Student: The target is a DsrE/DsrF-like family protein from Bacteroidota, or possibly one domain of it, and the binder is an antibody Fv.

Target: MKTILSTLILSFVLMSANAQKSASSMATKNENPAAYNYVVMTKKVDQLYPILLAAAHLAKEDKKQFGQFEVIICGKDIGEMTDEQKMEKHLKEAEMLGVNILACGFSLKKFDVNPEKIPGNVKIVENGILHNMELQKKGYLSLEL

Starting design: VH: QVQLQESGPGLVKPSETLSLTCTVSGFDVSWNHLHWVRQAPGKGLEWLGVIRYDETTTYNTPFTSRLTISVDTSKNQFSLKLSSVTAADTAVYYCARRFLLSLQHWGQGTLVTVSS VL: EIVLTQSPDFQSVTPKEKVTITCRASQSVGTDLHWYQQKPDQSPKLLIKHASTLLSGIPSRFSGSGSGTDFTLTINSLEAEDAATYYCQQNQNSLYTFGQGTKLEIK

The two are predicted to dock like this:
């Protein structure tokens, strides 16, 4: 069991090290290297702060291999996305980092949130769970908080 | 860092189609709501329409039969076509981006004159 | 269609004066009313969003108030650089409209 837990932690470290080594060899040409693509799903708008911190670090580490980074917001607190004052700082930082933010349409309907009040640079996807799964089929590294 | 720039012919003959392109940088057209607004010489601002990230459109009522707004995601551009133009369509044409809930980013505008 | 009517159409003003511009909507727009400044040969610039929220970088002499159908833009101590045309704009629904504009000139 120690070896399995160490393998999990070591796999994360080895994956980072292997990605770093692969990025170096792939970046030696004018070819587009294999990208790392990310999707984070959360039920809490306030988690955008730590998610964007992680995206900033990954963008710095991955360099030219930093690919797509999507954040899907679902759940009962989704109405907080209509608070323009709260969302403005997150959306400005996301734009600077190339992070895309999405709202789950089923959550908007379930919690009676007016989609016209969702910021214009946020996509609404009908089913956030399905969208996450489709991205994973394309090889996105997925985390749900 | 966000920029929008209109381009297209400055002169269009009556009855022809006015065609303009807005080239953007600092954001992706496929993630945004994108608007056209015009201003006839010495007149006020007139909203023409919007194309959304899902390519759905809404046009101002007087223009529904003549106006087409479209995107080209591969070039990061969106465009306007206005058919059957007359001298009344002479205006400065602006492209604009909805950021959050308001039109916060605008192009410089381009003058299109409709004349024989 | 929601019609926005501004008053006055034109005003000649002395520097340091307080200027008030009104915008009346033909039906309620809640607080979905925004104010733009347009200087000669320039594109419009958003000053105030949602009736009263000043955009970053806009001088504090500008303020906005109102809700529903009656809105006001105030310039508390006019400066020469404020000579421009001012527009209100609503987006309560997907059919955006602008007011006809108010031109301010400096005496």
């Amino acid at each position: 069991m120690k070896t399995i837990l160490s393998t999990l932690i070591l796999s994360f470290v080895l994956m980072s090290a292997n990605a770093q080594k692969s990025a170096s060899s792939m970046a030696t040409k004018n070819e587009n290297p294999a990208a790392y693509n990310y999707v984070v799903m959360t039920k809490k708008v306030d988690q955008l702060y730590p998610i964007l911190l992680a995206a900033a670090h990954l963008a710095k580490e991955d360099k030219k291999q930093f690919g797509q980074f999507e954040v899907i917001i679902c759940g009962k607190d989704i109405g907080e996305m209509t608070d323009e004052q709260k969302m403005e700082k997150h959306l400005k930082e996301a734009e600077m980092l190339g992070v895309n933010i999405l709202a789950c349409g089923f959550s908007l309907k379930k919690f009676d949130v007016n989609p016209e009040k969702i910021p214009g640079n946020v996509k609404i996807v009908e089913n956030g769970i399905l969208h996450n799964m489709e991205l994973q089929k394309k090889g996105y590294l997925s985390l749900e908080l | 860092q966000v920029q929008l720039q209109e381009s297209g012919p400055g002169l269009v003959k009556p009855s022809e189609t006015l065609s303009l392109t807005c080239t953007v940088s600092g954001f992706d057209v496929s993630w945004n709501h994108l608007h056209w607004v015009r201003q006839a010489p010495g007149k006020g601002l007139e909203w023409l329409g919007v194309i959304r990230y899902d390519e759905t459109t809404t046009y101002n009522t007087p223009f529904t039969s003549r106006l087409t707004i479209s995107v080209d995601t591969s070039k990061n551009q969106f465009s306007l076509k206005l058919s059957s133009v007359t001298a009344a369509d002479t205006a400065v044409y602006y492209c604009a981006r909805r950021f959050l809930l308001s039109l916060q980013h605008w192009g410089q505008g381009t003058l299109v004159t409709v004349s024989s | 269609e929601i019609v926005l009517t501004q008053s006055p159409d034109f005003q000649s003003v002395t520097p340091k004066e307080k200027v008030t511009i009104t915008c009346r909507a033909s039906q309620s727009v809640g607080t979905d009313l925004h104010w733009y400044q347009q200087k000669p040969d320039q594109s419009p610039k958003l000053l105030i969003k949602h009736a009263s929220t000043l955009l970053s970088g806009i001088p504090s002499r500008f303020s906005g108030s109102g809700s529903g159908t009656d809105f006001t833009l105030t310039i508390n101590s006019l400066e020469a650089e404020d000579a421009a045309t001012y527009y209100c704009q609503q987006n309560q629904n997907s059919l955006y409209t602008f007011g006809q504009g108010t031109k301010l000139e400096i005496k």

What is the site like?

Tutor: Helices contribute acidic E84, E88 and E95, alongside L91 and K92. Nearby, E116 and K117 lead through a loop containing G120 and N121 into a strand bearing K123 and I124. E70, N100 and L102 also lie on strands. Binder residues carry the label VH or VL, and unlabelled ones belong to the target; numbering is sequential along each chain. Every structure and binding outcome here is computed, not measured.

Student: Is the VH Y53F + VH R98A + VL D32S mutant a stronger or weaker binder than the starting design?

Tutor: Weaker, by prediction, so the starting design stays. In CDR-H2, VH F53 still rests against K123 and I124 but lacks the hydroxyl to bond with the I124 backbone. In CDR-H3, VH A98 gives up arginine's hydrogen bonds to the E116 and I118 backbones, while VL S32 in CDR-L1 loses the salt bridge to K117. New bonds to N121 apparently fail to compensate.

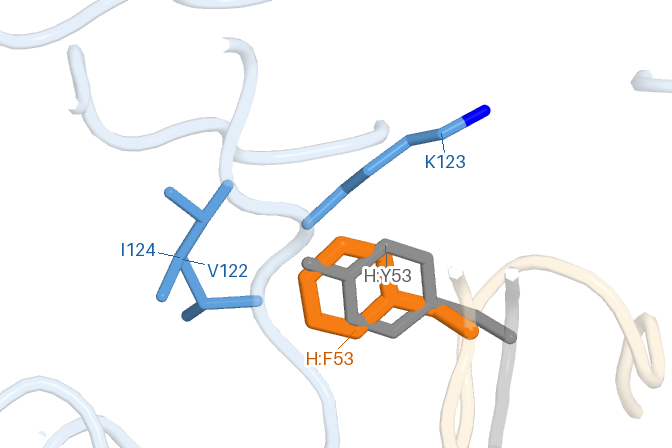
VH Y53F beside target V122, K123 and I124, with the old side chain gray, the new one orange and target residues blue. The close-ups each come from a single predicted structure, whose polar contacts are dashed; the text goes by what most predictions agree on, which may be fewer bonds.

Student: Is VH L100K + VL H50S expected to increase affinity?

Tutor: No; a large decrease is expected, and both are discarded. VH L100 in CDR-H3 nestles against E84, E88 and L91 while its backbone bonds to G120 and N121. VL H50 in CDR-L2 hydrogen-bonds to E84. The mutant cannot be placed reliably, so I can only infer that lysine may suit this snug spot poorly despite the nearby acids, or that the histidine matters.

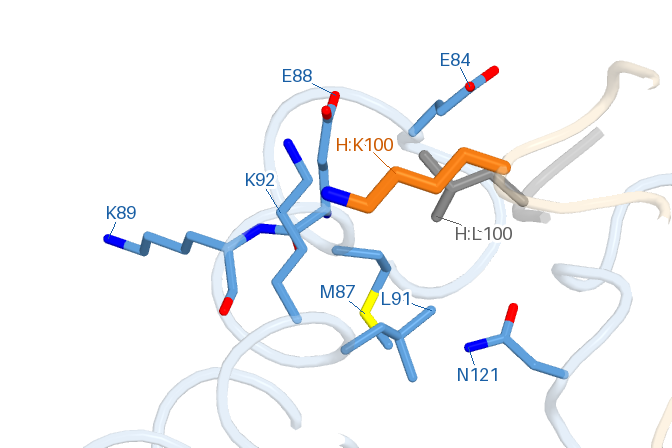
VH L100K laid onto the earlier design's pose, near target E84, E88, L91 and N121.

Student: Which better describes VH S30G: a stronger binder than the best design so far, or a weaker one?

Tutor: Neither; it is predicted to bind about equivalently and is not kept. Serine at this CDR-H1 position only grazes K123. Glycine bonds to that residue through its backbone, with no evident benefit.

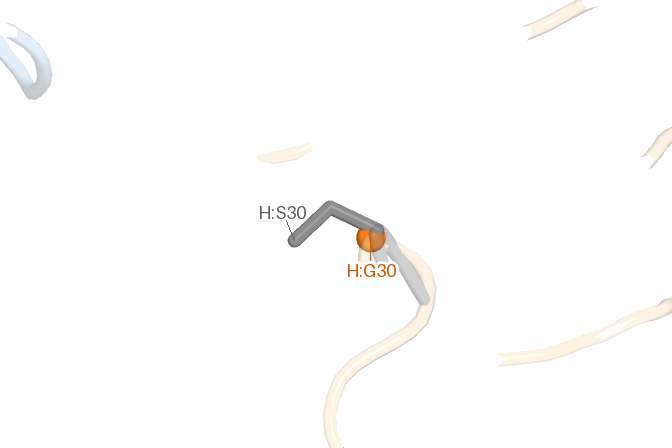
VH S30G, with no target residue close enough to draw.

Student: Assume VH V29I is introduced. Is binding predicted to drop?

Tutor: No, it is predicted to stay level, and valine remains. Neither side chain makes a lasting target contact from this part of CDR-H1, which probably explains why the extra carbon matters little.

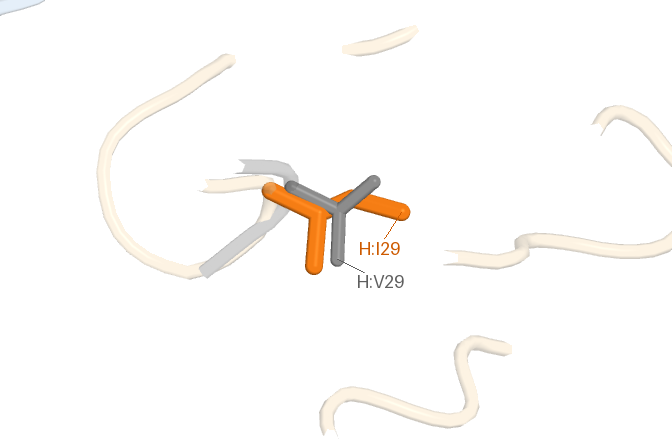
VH V29I, with no target residue within drawing range.

Student: Is the binder improved by VH W31N + VL Y96W?

Tutor: It appears not; predicted binding hardly changes, and neither is retained. VH W31 in CDR-H1 spreads over E70, N100, L102 and K123. Asparagine covers less but hydrogen-bonds to N100 and K123, plausibly an even trade. VL position 96 in CDR-L3 has no persistent contact either way, and VH L100 loses touch with L91.

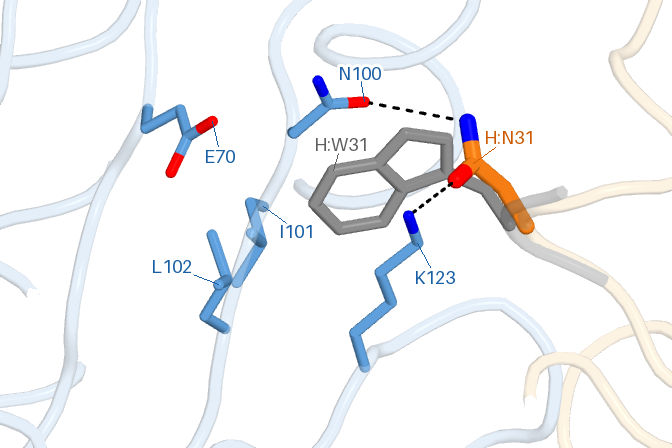
VH W31N beside target E70, N100, L102 and K123.

Student: Can VH H33L + VH Y53N out-bind the best design so far?

Tutor: Yes, the predictions say it can, and both carry forward. VH L33 in CDR-H1 lies against G120, as histidine does. VH N53 keeps contact with K123 and bonds to the backbone of V122 instead of I124; a short amide may fit well beside this stretch. The VL Q92 backbone also gains a bond to K117. Neither substitution can claim the credit alone.

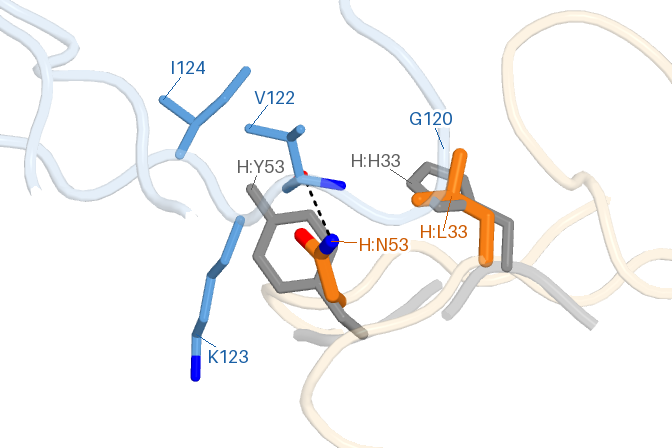
VH Y53N and VH H33L beside target G120, V122, K123 and I124.

Student: Is VH F27A + VH L101Q + VL D32S stronger or weaker than that design?

Tutor: Neither; its modelled binding is about on par, so it is set aside. VH position 27 in CDR-H1 merely brushes E95 in both. VH Q101 in CDR-H3 exchanges leucine's packing against E84 and K117 for bonds to the T82 and K117 backbones. VL S32 holds K117 by a hydrogen bond instead of a salt bridge. Elsewhere, VH F99 reaches L91 and VH R52 loses a salt bridge to E116. Gains and losses seem to cancel.

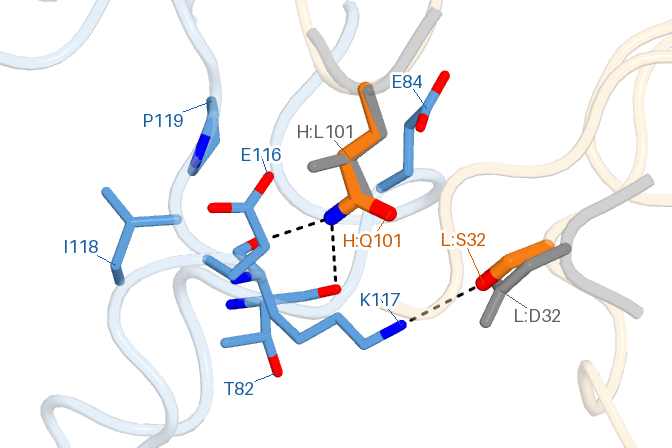
VH L101Q and VL D32S near target T82, E84, E116 and K117.

Student: Is VH W31Y expected to increase affinity?

Tutor: Yes, an increase is expected, and it joins the best design so far. Tyrosine still lies against E70, N100 and K123, though not L102, and adds a hydrogen bond to E70. Tryptophan offers broad coverage and asparagine offers polar bonds; tyrosine probably benefits from combining a ring with a well-placed hydroxyl.

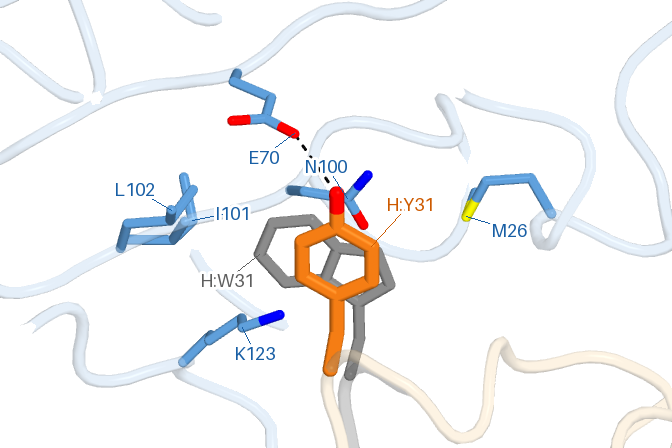
VH W31Y beside target E70, N100, L102 and K123.

Student: Which better describes VH N32R + VH R97W + VH L100R: a stronger binder or a weaker one?

Tutor: A far weaker one, as computed, so it is dropped. Beforehand, VH N32 in CDR-H1 touches N121, VH R97 in CDR-H3 forms a salt bridge with E95, and VH L100 sits against the helix bearing L91. The mutant has no trustworthy bound arrangement. Crowding and loss of the charge pair are plausible causes, but cannot be separated.

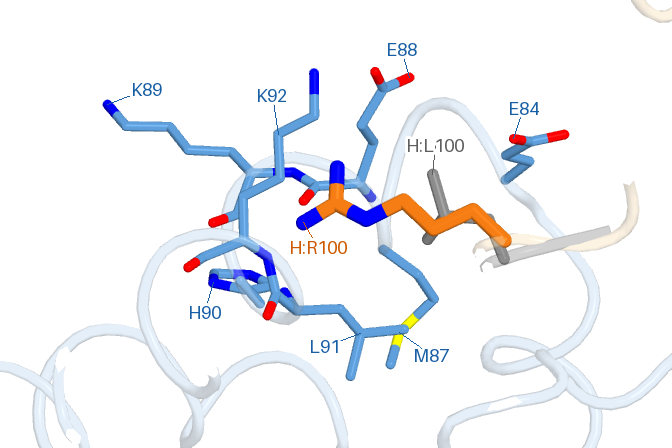
VH L100R laid onto the earlier design's pose, near target E84, M87, E88 and L91.

Student: Suppose VH S30T is introduced. Is binding predicted to drop?

Tutor: No, it is predicted to hold steady, and serine stays. Both residues now bond to K123 through their backbone, so threonine's added methyl seems to have little to do. That fits the glycine result.

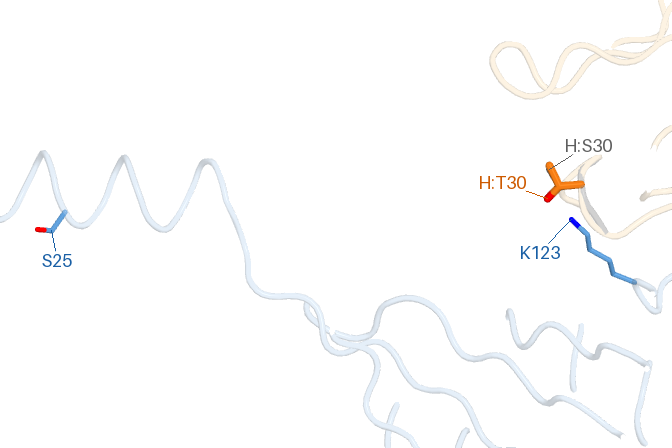
VH S30T near target S25 and K123.

Student: Is the binder improved by VH R98W + VH F99S?

Tutor: It appears not; predicted binding worsens sharply, and the pair is rejected. VH W98 only skims G120 and N121, without arginine's bonds to the E116 and I118 backbones. VH S99 keeps phenylalanine's contact with N121 but not K92. VH L100 also loses its backbone bonds to G120 and N121, and VH Y31 its packing against E70. Despite new contacts with P119 and E116, CDR-H3 seems to be poorly seated.

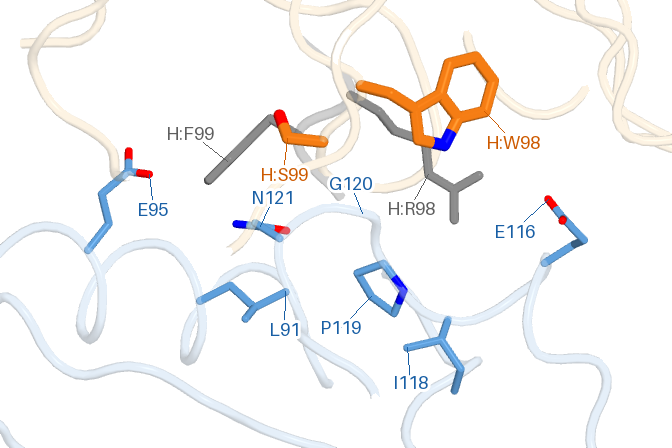
VH R98W and VH F99S near target E116, I118, G120 and N121.

Student: Can VH Q104N + VL K49Y out-bind the best design so far?

Tutor: No, it is predicted to fall short and is not adopted. VH position 104 in CDR-H3 loses only a glancing contact with E84. The framework residue VL K49 forms salt bridges with E84 and E88, whereas tyrosine touches E84 and hydrogen-bonds to E88 without any charge. That may be the main cost, though VH L100 also loses its bond to N121 while gaining other packing, and VH L101 leaves K117.

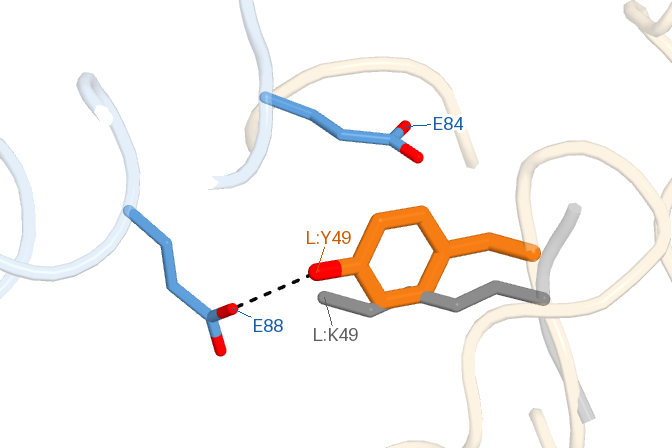
VL K49Y beside target E84 and E88.

Student: Is the VH N32F mutant a stronger or weaker binder?

Tutor: Much weaker in the prediction, so asparagine stays. Both residues touch N121, but with phenylalanine the backbone bond between VH L33 and G120 disappears, as does the packing of VH Y31 against E70. The bulky ring probably shifts its CDR-H1 neighbours out of position.

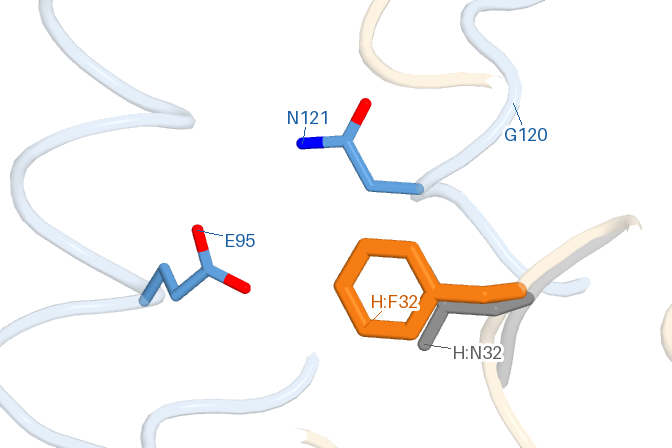
VH N32F near target E95, G120 and N121.

Student: Is VH L33D + VH L101S + VL L55M expected to increase affinity?

Tutor: Yes, an increase is expected, and all are kept. VH D33 preserves leucine's packing and backbone bond with G120. VH S101 replaces packing against E84 and K117 with a hydrogen bond to E84, which may suit these charged surroundings. VL position 55 in CDR-L2 has no stable contact before or after. VH N53 gains bonds to K123 and the I124 backbone, while VH R52 loses its salt bridge to E116. The contacts do not settle which substitution is responsible.

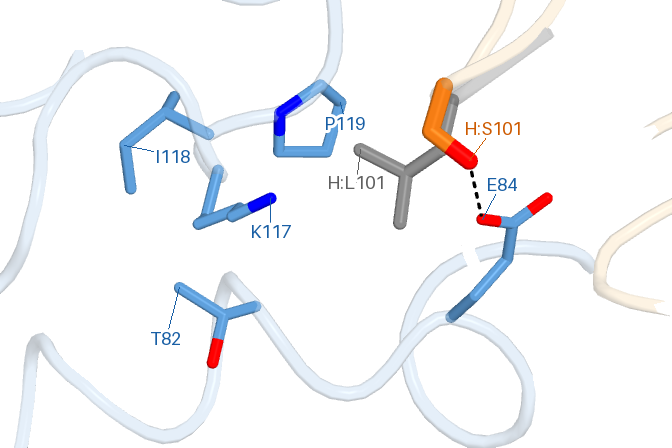
VH L101S near target T82, E84, K117 and P119.

Student: Which design is best overall?

Tutor: That one, which is predicted to bind far better than the start. It carries VH W31Y + VH H33D + VH Y53N + VH L101S + VL L55M.

Final design: VH: QVQLQESGPGLVKPSETLSLTCTVSGFDVSYNDLHWVRQAPGKGLEWLGVIRNDETTTYNTPFTSRLTISVDTSKNQFSLKLSSVTAADTAVYYCARRFLSSLQHWGQGTLVTVSS VL: EIVLTQSPDFQSVTPKEKVTITCRASQSVGTDLHWYQQKPDQSPKLLIKHASTLMSGIPSRFSGSGSGTDFTLTINSLEAEDAATYYCQQNQNSLYTFGQGTKLEIK

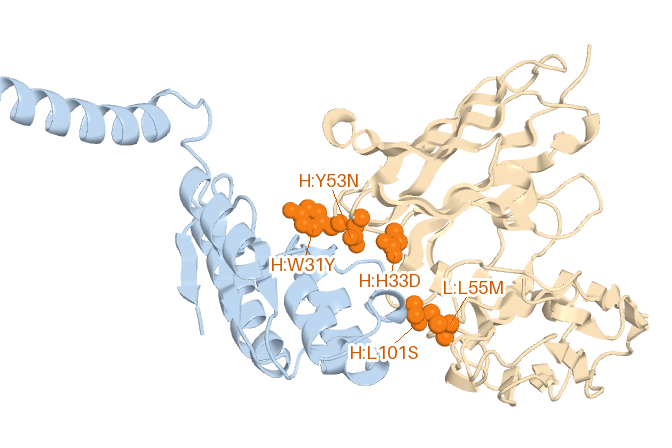
The whole final complex, with the target pale blue, the binder pale orange and side chains that differ from the start as orange spheres.

Student: What does this target want from a binder?

Tutor: The predictions favor hydrogen bonds along the target backbone from E116 to I124, supplied by VH R98, VH N53 and the backbones of VH D33 and VH L100. They favor hydrophobic VH F99 and VH L100 around L91, with positive VH R97 and VL K49 facing that helix's glutamates and VL H50 bonding to E84. Tyrosine at VH 31 is the only gain isolated to one substitution; compact polar residues at VH 33, 53 and 101 are favored in combinations. VL D32 pairs with K117, though serine is tolerated there in one mutant, and small changes at VH 29 and 30 matter little.

The predictions argue most directly against a bulky ring at VH 32. With less certainty, since those substitutions come in groups, they also discourage long positive side chains at VH 100, replacing VH R98, and removing the charge at VL 49.